The target is the endoribonuclease YbeY from Chloroflexota.

Target sequence: MVTHPPSRLTLEHPPNTPSPPQEEGIMVTLQVKRNIRLLVEKSKLLQAAQLTLDMAELAQKAELGIVIGNDEFIRSLNKKYRQVDAPTDVLSFTAGEVDPDTSDLYLGDVVISLPRAQEQANTGGHLLVEELQLLVVHGSLHLLGYDHVEASEKNKMQAAQDKILGELGVRAIGKL

Starting nanobody, numbered sequentially along the chain rather than by an antibody scheme: EVQLVESGGGLVQAGGSLRLSCVASGITIGNYPMAWYRQPPGNERDWVATIVNDATAYADSVKGRFTVSRDNAKNTLYLQMNSLEPEDTATYYCWDYFDKIWGQGTLVTVSS

Co-folded model of the target and the binder:
Amino acid sequence: MVTHPPSRLTLEHPPNTPSPPQEEGIMVTLQVKRNIRLLVEKSKLLQAAQLTLDMAELAQKAELGIVIGNDEFIRSLNKKYRQVDAPTDVLSFTAGEVDPDTSDLYLGDVVISLPRAQEQANTGGHLLVEELQLLVVHGSLHLLGYDHVEASEKNKMQAAQDKILGELGVRAIGKL
Amino acid sequence: EVQLVESGGGLVQAGGSLRLSCVASGITIGNYPMAWYRQPPGNERDWVATIVNDATAYADSVKGRFTVSRDNAKNTLYLQMNSLEPEDTATYYCWDYFDKIWGQGTLVTVSS
């Protein structure tokens, strides 16, 4: 689900977690909110987003952020921006509508509830890291303009998601 | 079935402005990643601008002069070109990253 917050969410640096190196062009960042213990390799989440961006074959390099939080955090965003007072597993926030500028291709942020991801992994009988990679791919595809409301769009998004997950070694767990 | 049709090109004096349109049919472009490219006479196709959802990026040679935008109600991508220079002379193409299709192009000629 896609929404338009202010131009960029204010994110706090995760405690005890080194920031990934920043490279000119494609920039995938990961923030883990305070009081969240993320026990998966962060590089796998960065890889999921990076591979999704690479599949788009954009001529210029692009940037997005991944934010891992708890149910209360994502519920507050869901309430503020979608008027839905409930947690959800993932939200995608596209870059806000600011005066179009010529200098920055910032796609937006993918915000994930770790507790919801854990519950979904348990229910689906697969690893937490696999569920998180699915949610990152799903949210990143929304930032790239994919949607699954209409059947033709759903088929296109499902095919992209399946291909990306296959390359990550994560099979067939995210049906749209 | 899926087609992109560019229009709005023509002859313009240096310093002038043009607005190019790229109308999509057979698909709803929505928030698709789309781009403008240009091919100067006798040269390869060069990237000009990209739009993904609301995010935009521009080649250095056009920053501050060109603006990419879209109107989903008209299923149309736009390129507003201001302060045109003779070096902007080219055939301009729109590109759909999802369907991997090009339009037929529209010629822009900027005279001194």

All structures and outcomes here come from computer prediction, not from experiment.

The first step is V52→Q in the binder's CDR2, and the predicted effect is strongly negative. In the parent sequence, V52 nestles among the target's L58, L105, L107 and L144. The variant cannot be placed reliably, so its contacts are unknown, but a longer, polar side chain is probably a poor match for a cluster of leucines. Valine stays.

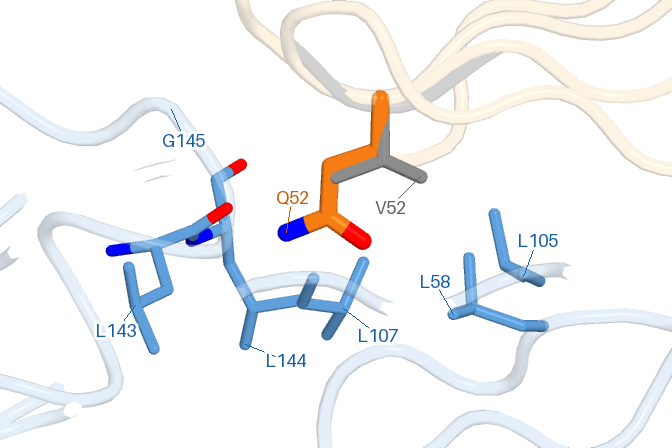
V52→Q overlaid on the parent's pose near target L58, L105, L107 and L144, with the old side chain gray, the new one orange and target residues blue. Dashes in these pictures mark polar contacts in a single prediction; the description keeps to bonds found in a majority of the models.

With V52→Y, the binder is far less likely to bind, by the model. Again no trustworthy pose emerges. Tyrosine offers plenty of nonpolar surface, so the inference is that size matters too: the ring may not fit where valine does. The swap is dropped.

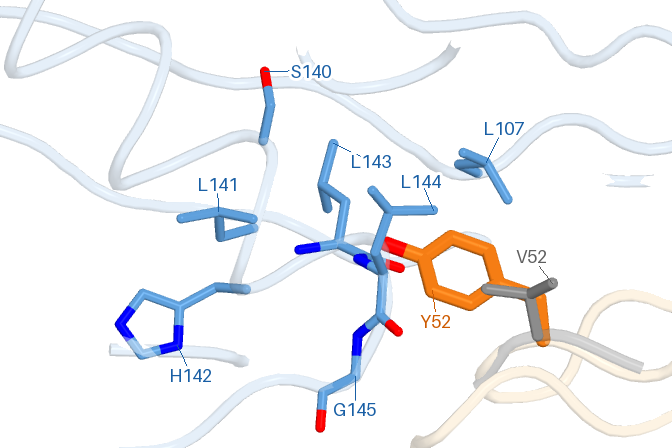
V52→Y overlaid on the parent's pose, with target L107 and S140 through G145.

Y97→M, in CDR3, is predicted to weaken binding. The tyrosine lies against target E57 and L58 and hydrogen-bonds to the backbone of A59, whereas methionine keeps only the L58 contact. Other contacts go too, including the bond from binder Y32 to target K156. Tyrosine, which is retained, seems useful for combining a broad ring with a polar tip.

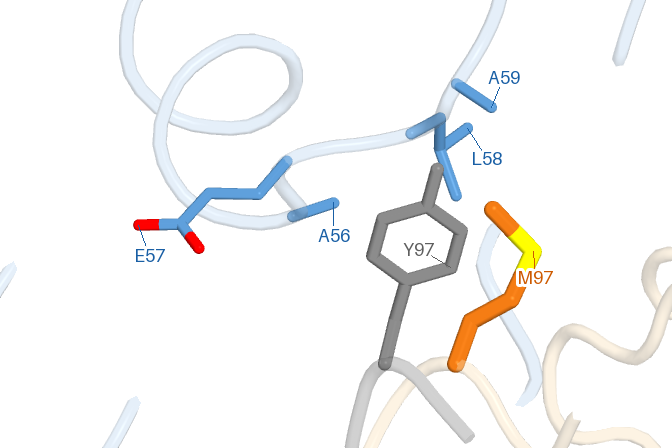
Y97→M beside target A56, E57, L58 and A59.

The CDR2 swap T56→D underperforms in silico and is discarded. Threonine only grazes target D104 and L105; with aspartate the pose shifts, and the side chain just brushes target V98. The binder gains hydrogen bonds to target S103 but loses contacts with T94, L107 and K156. Added negative charge near the target's aspartates may prompt the move.

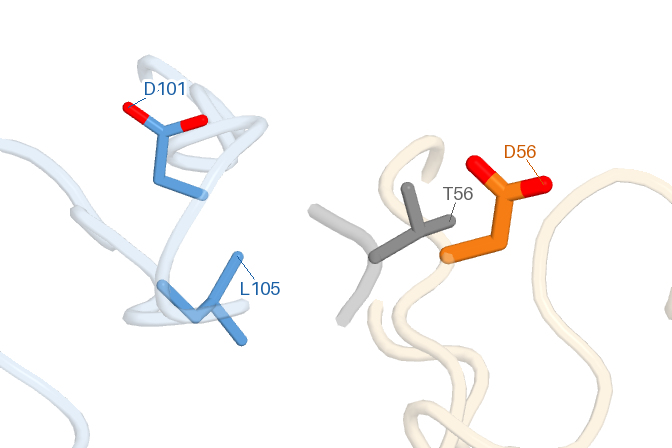
T56→D with target D101 and L105.

Y58→H, also in the binder's CDR2, is predicted to be harmless, though it brings no gain. Neither side chain makes a lasting contact with the target, which probably explains the indifference. The parent sequence is unchanged.

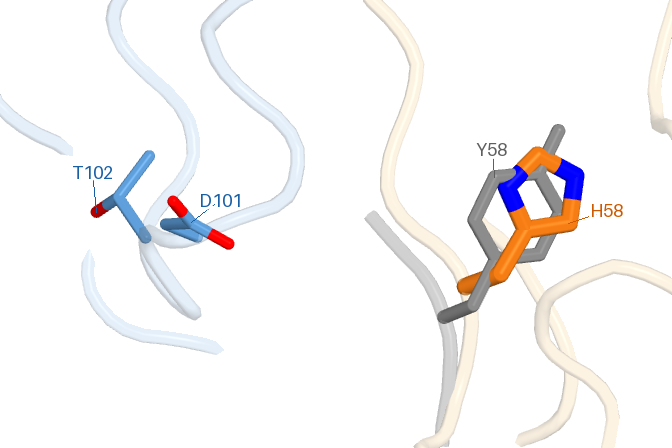
Y58→H with target D101 and T102.

For F98→V in CDR3, the predicted effect is positive. Phenylalanine rests on target G145 and Y146, while the smaller valine leans against K156. CDR1 now reaches the patch the ring covered, with binder N31 touching G145 and Y32 touching both G145 and Y146. Making room for that loop appears to outweigh the loss of the Y32 bond to K156 and of the V52 contact with target L58. This variant becomes the parent sequence.

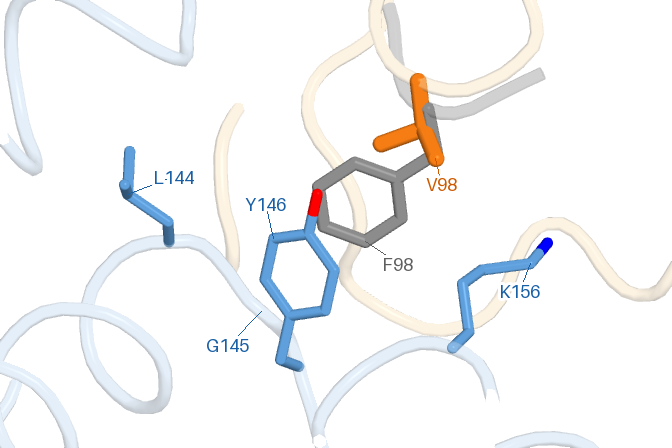
F98→V with target L144, G145, Y146 and K156.

N53→R, in CDR2, is predicted to strengthen binding. Asparagine touches target T94 and hydrogen-bonds to the backbone of H142 and L143. Arginine keeps T94 and the H142 bond, and spreads across V2, L143 and G145. No salt bridge forms, so its reach may matter more than its charge. Binder V52 also regains target L58, although Y32 lets go of target E153. The swap is carried forward alongside F98→V.

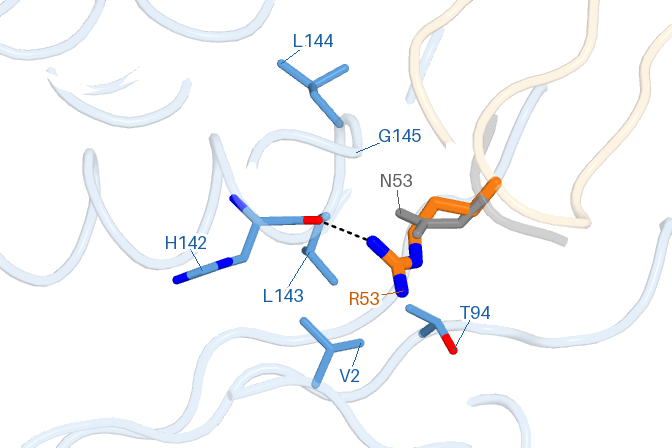
N53→R with target V2, T94 and H142 through G145.

The CDR1 swap P33→L is predicted to be very harmful. Proline touches target L58, and leucine touches both L58 and L144, which looks like a gain. However, binder V52 loses target L58 and L107, and N31 loses G145. The larger residue may crowd its neighbors, or the loop may need proline's rigidity. Proline remains.

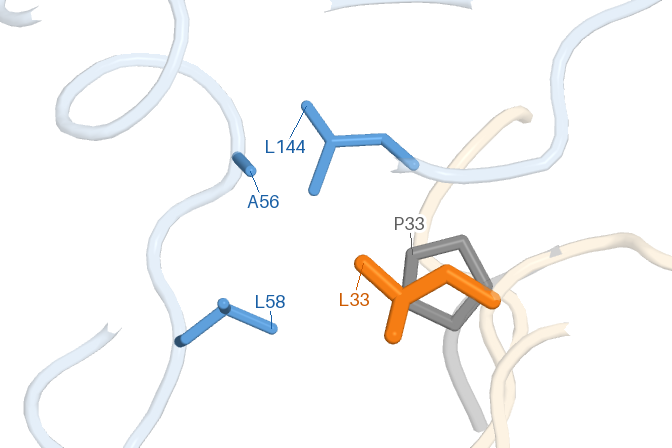
P33→L with target A56, L58 and L144.

Y97→M, now made in the updated parent sequence, again leaves the binder less likely to bind, by the model. As before, methionine gives up target E57 and the bond to A59, and here binder P33 and V52 both lose target L58. Seeing this in two backgrounds supports a role for the tyrosine itself, which is kept.

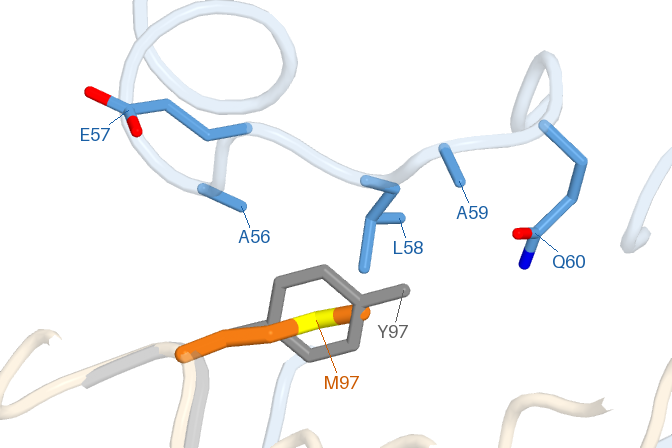
Y97→M with target A56 through Q60.

V98→A, in the binder's CDR3, has a negative predicted effect and is set aside. Valine by now sits against both target Y146 and K156, and alanine hardly reaches either. Together with the phenylalanine result, this suggests a preferred size: large enough to meet the target, yet small enough to admit CDR1.

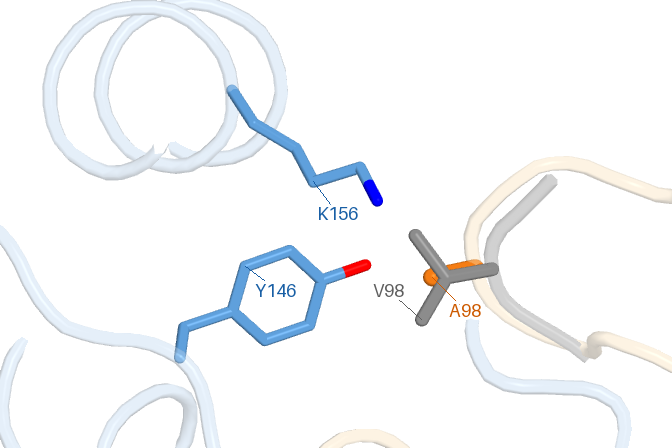
V98→A with target Y146 and K156.

Y32→F in CDR1 performs about as well as the parent sequence in silico. Phenylalanine preserves the contacts with target G145 and Y146 and adds E153 and K156, while binder V98 loses K156. The hydroxyl looks dispensable in this background, but removing it earns nothing, so tyrosine stays.

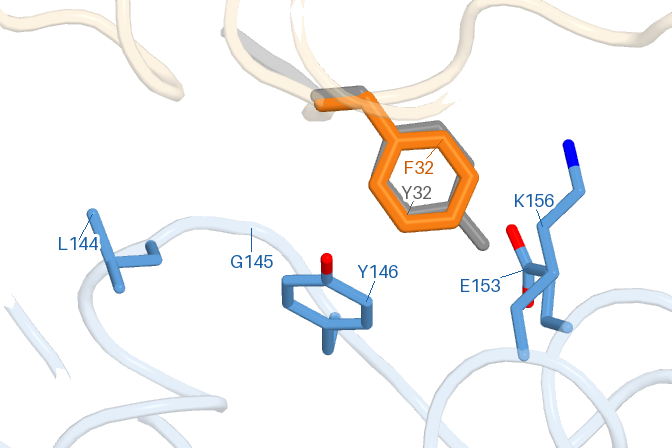
Y32→F with target G145, Y146, E153 and K156.

A55→Q, in the binder's CDR2, is predicted to leave binding essentially unchanged and is not adopted. Alanine touches target L105. Glutamine instead lies against A95 and hydrogen-bonds to the backbone of A95 and Y106. New hydrogen bonds need not be a net gain, perhaps because the same groups must give up bonds to water.

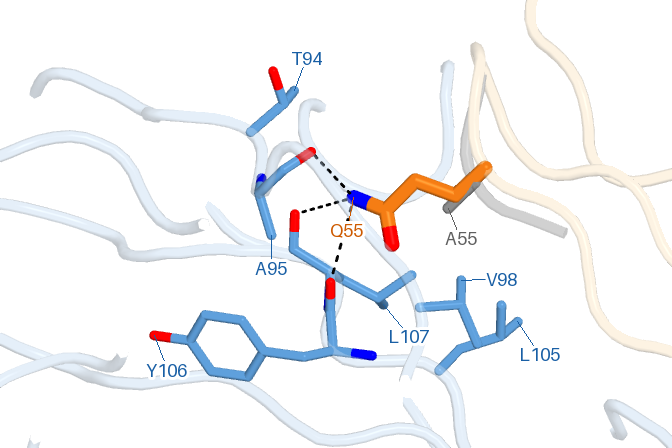
A55→Q with target A95, L105, Y106 and L107.

With Y32→R, the binder underperforms in silico. Arginine forms a salt bridge with target E153, but it also comes close to the positive K156 and abandons the ring's contacts with G145 and Y146. Binder P33 and V98 lose target L58 and K156, respectively. Since phenylalanine is tolerated, this mixed-charge surface seems better served by an uncharged ring. The parent sequence stands.

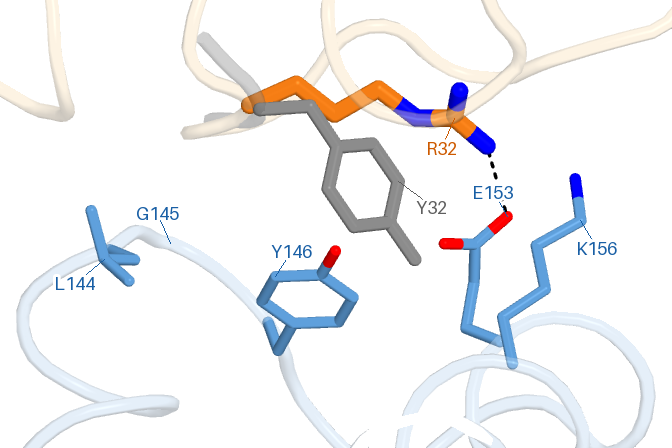
Y32→R with target G145, Y146, E153 and K156.

Binder Y58→D has a neutral predicted effect and is not taken up. Old and new side chains alike only skim target S103. As with histidine, the result points to a peripheral position where side-chain identity matters little.

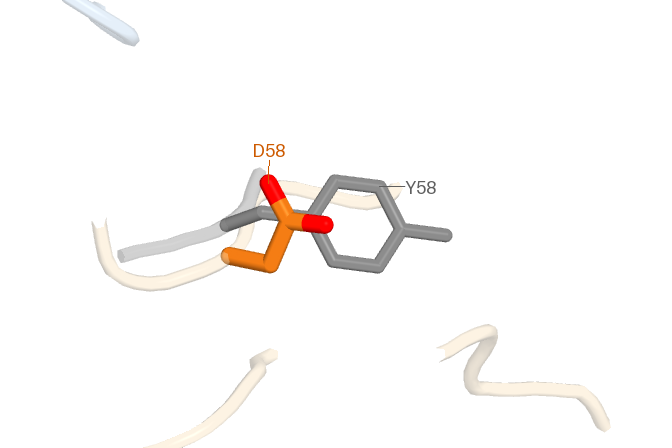
Y58→D, with no target residue near enough to be drawn.

T50→N, in CDR2, is predicted to be helpful and joins the parent sequence. Both residues touch and hydrogen-bond to target Q60. Elsewhere, binder A55 gains target G96 and binder K63 bonds to the backbone of P100, while binder W47 and A57 lose Q60 and V52 loses L107. This exchange of contacts does not clearly explain the improvement.

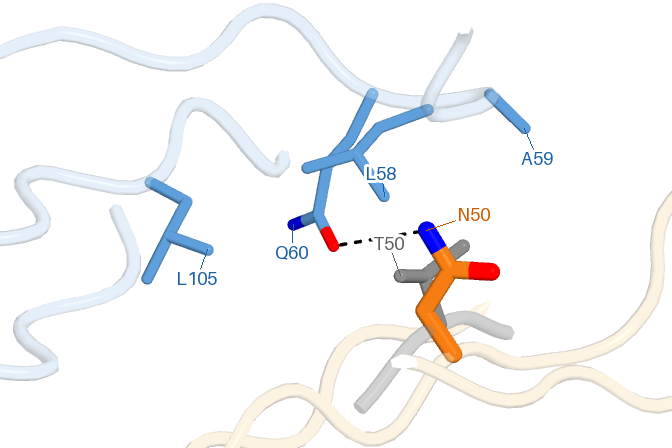
T50→N with target L58, A59, Q60 and L105.

V52→T is predicted to weaken binding sharply, and valine is kept. Threonine has nearly the same shape, with a hydroxyl in place of one methyl, yet it holds only target L105 and loses L58. Binder D54 gains a bond to target T94, but the bonds to the target's S103 and P100 disappear. With size almost constant, polarity is the likely cost.

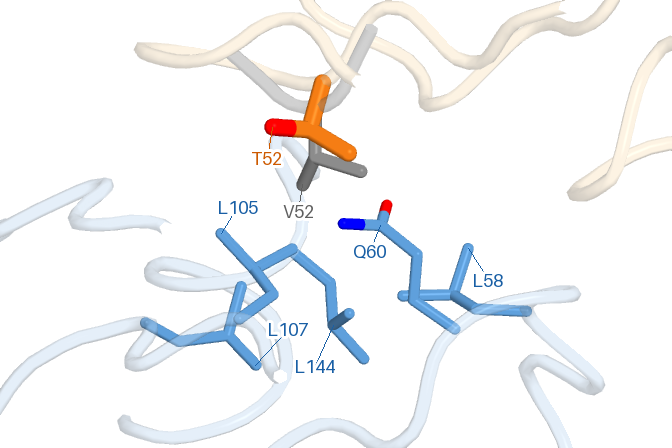
V52→T with target L58, L105, L107 and L144.

The best design overall carries T50→N/N53→R/F98→V. By the model, it is far more likely to bind than the starting nanobody, and its interface is predicted with confidence.

Final sequence: EVQLVESGGGLVQAGGSLRLSCVASGITIGNYPMAWYRQPPGNERDWVANIVRDATAYADSVKGRFTVSRDNAKNTLYLQMNSLEPEDTATYYCWDYVDKIWGQGTLVTVSS

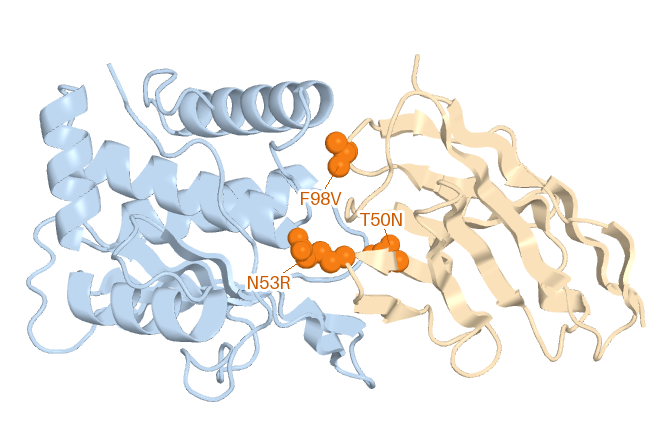
The whole final complex, with the target pale blue, the binder pale orange and the side chains changed from the start as orange spheres.

Against this target, the predictions favor a compact nonpolar core around the target's L58 and L105, supplied by binder V52 and P33 and flanked by Y97, whose ring covers target E57 and L58 and which bonds to the A59 backbone. On the target's G145, Y146 and K156 patch, they favor an aromatic ring at binder position 32 and a medium-sized nonpolar residue such as valine at 98. Arginine at 53 reaches across target T94 and G145 and bonds to the H142 backbone, while asparagine at 50 suits target Q60. Binder D99 and K100 form salt bridges with target K156 and E57, though no swap tests their importance.

The predictions disfavor polarity or bulk at binder position 52 and leucine at 33 most strongly. They also weigh against methionine at 97, arginine at 32, aspartate at 56, and either phenylalanine or alanine at 98. Binder positions 55 and 58 tolerate the swaps tried, without any predicted gain.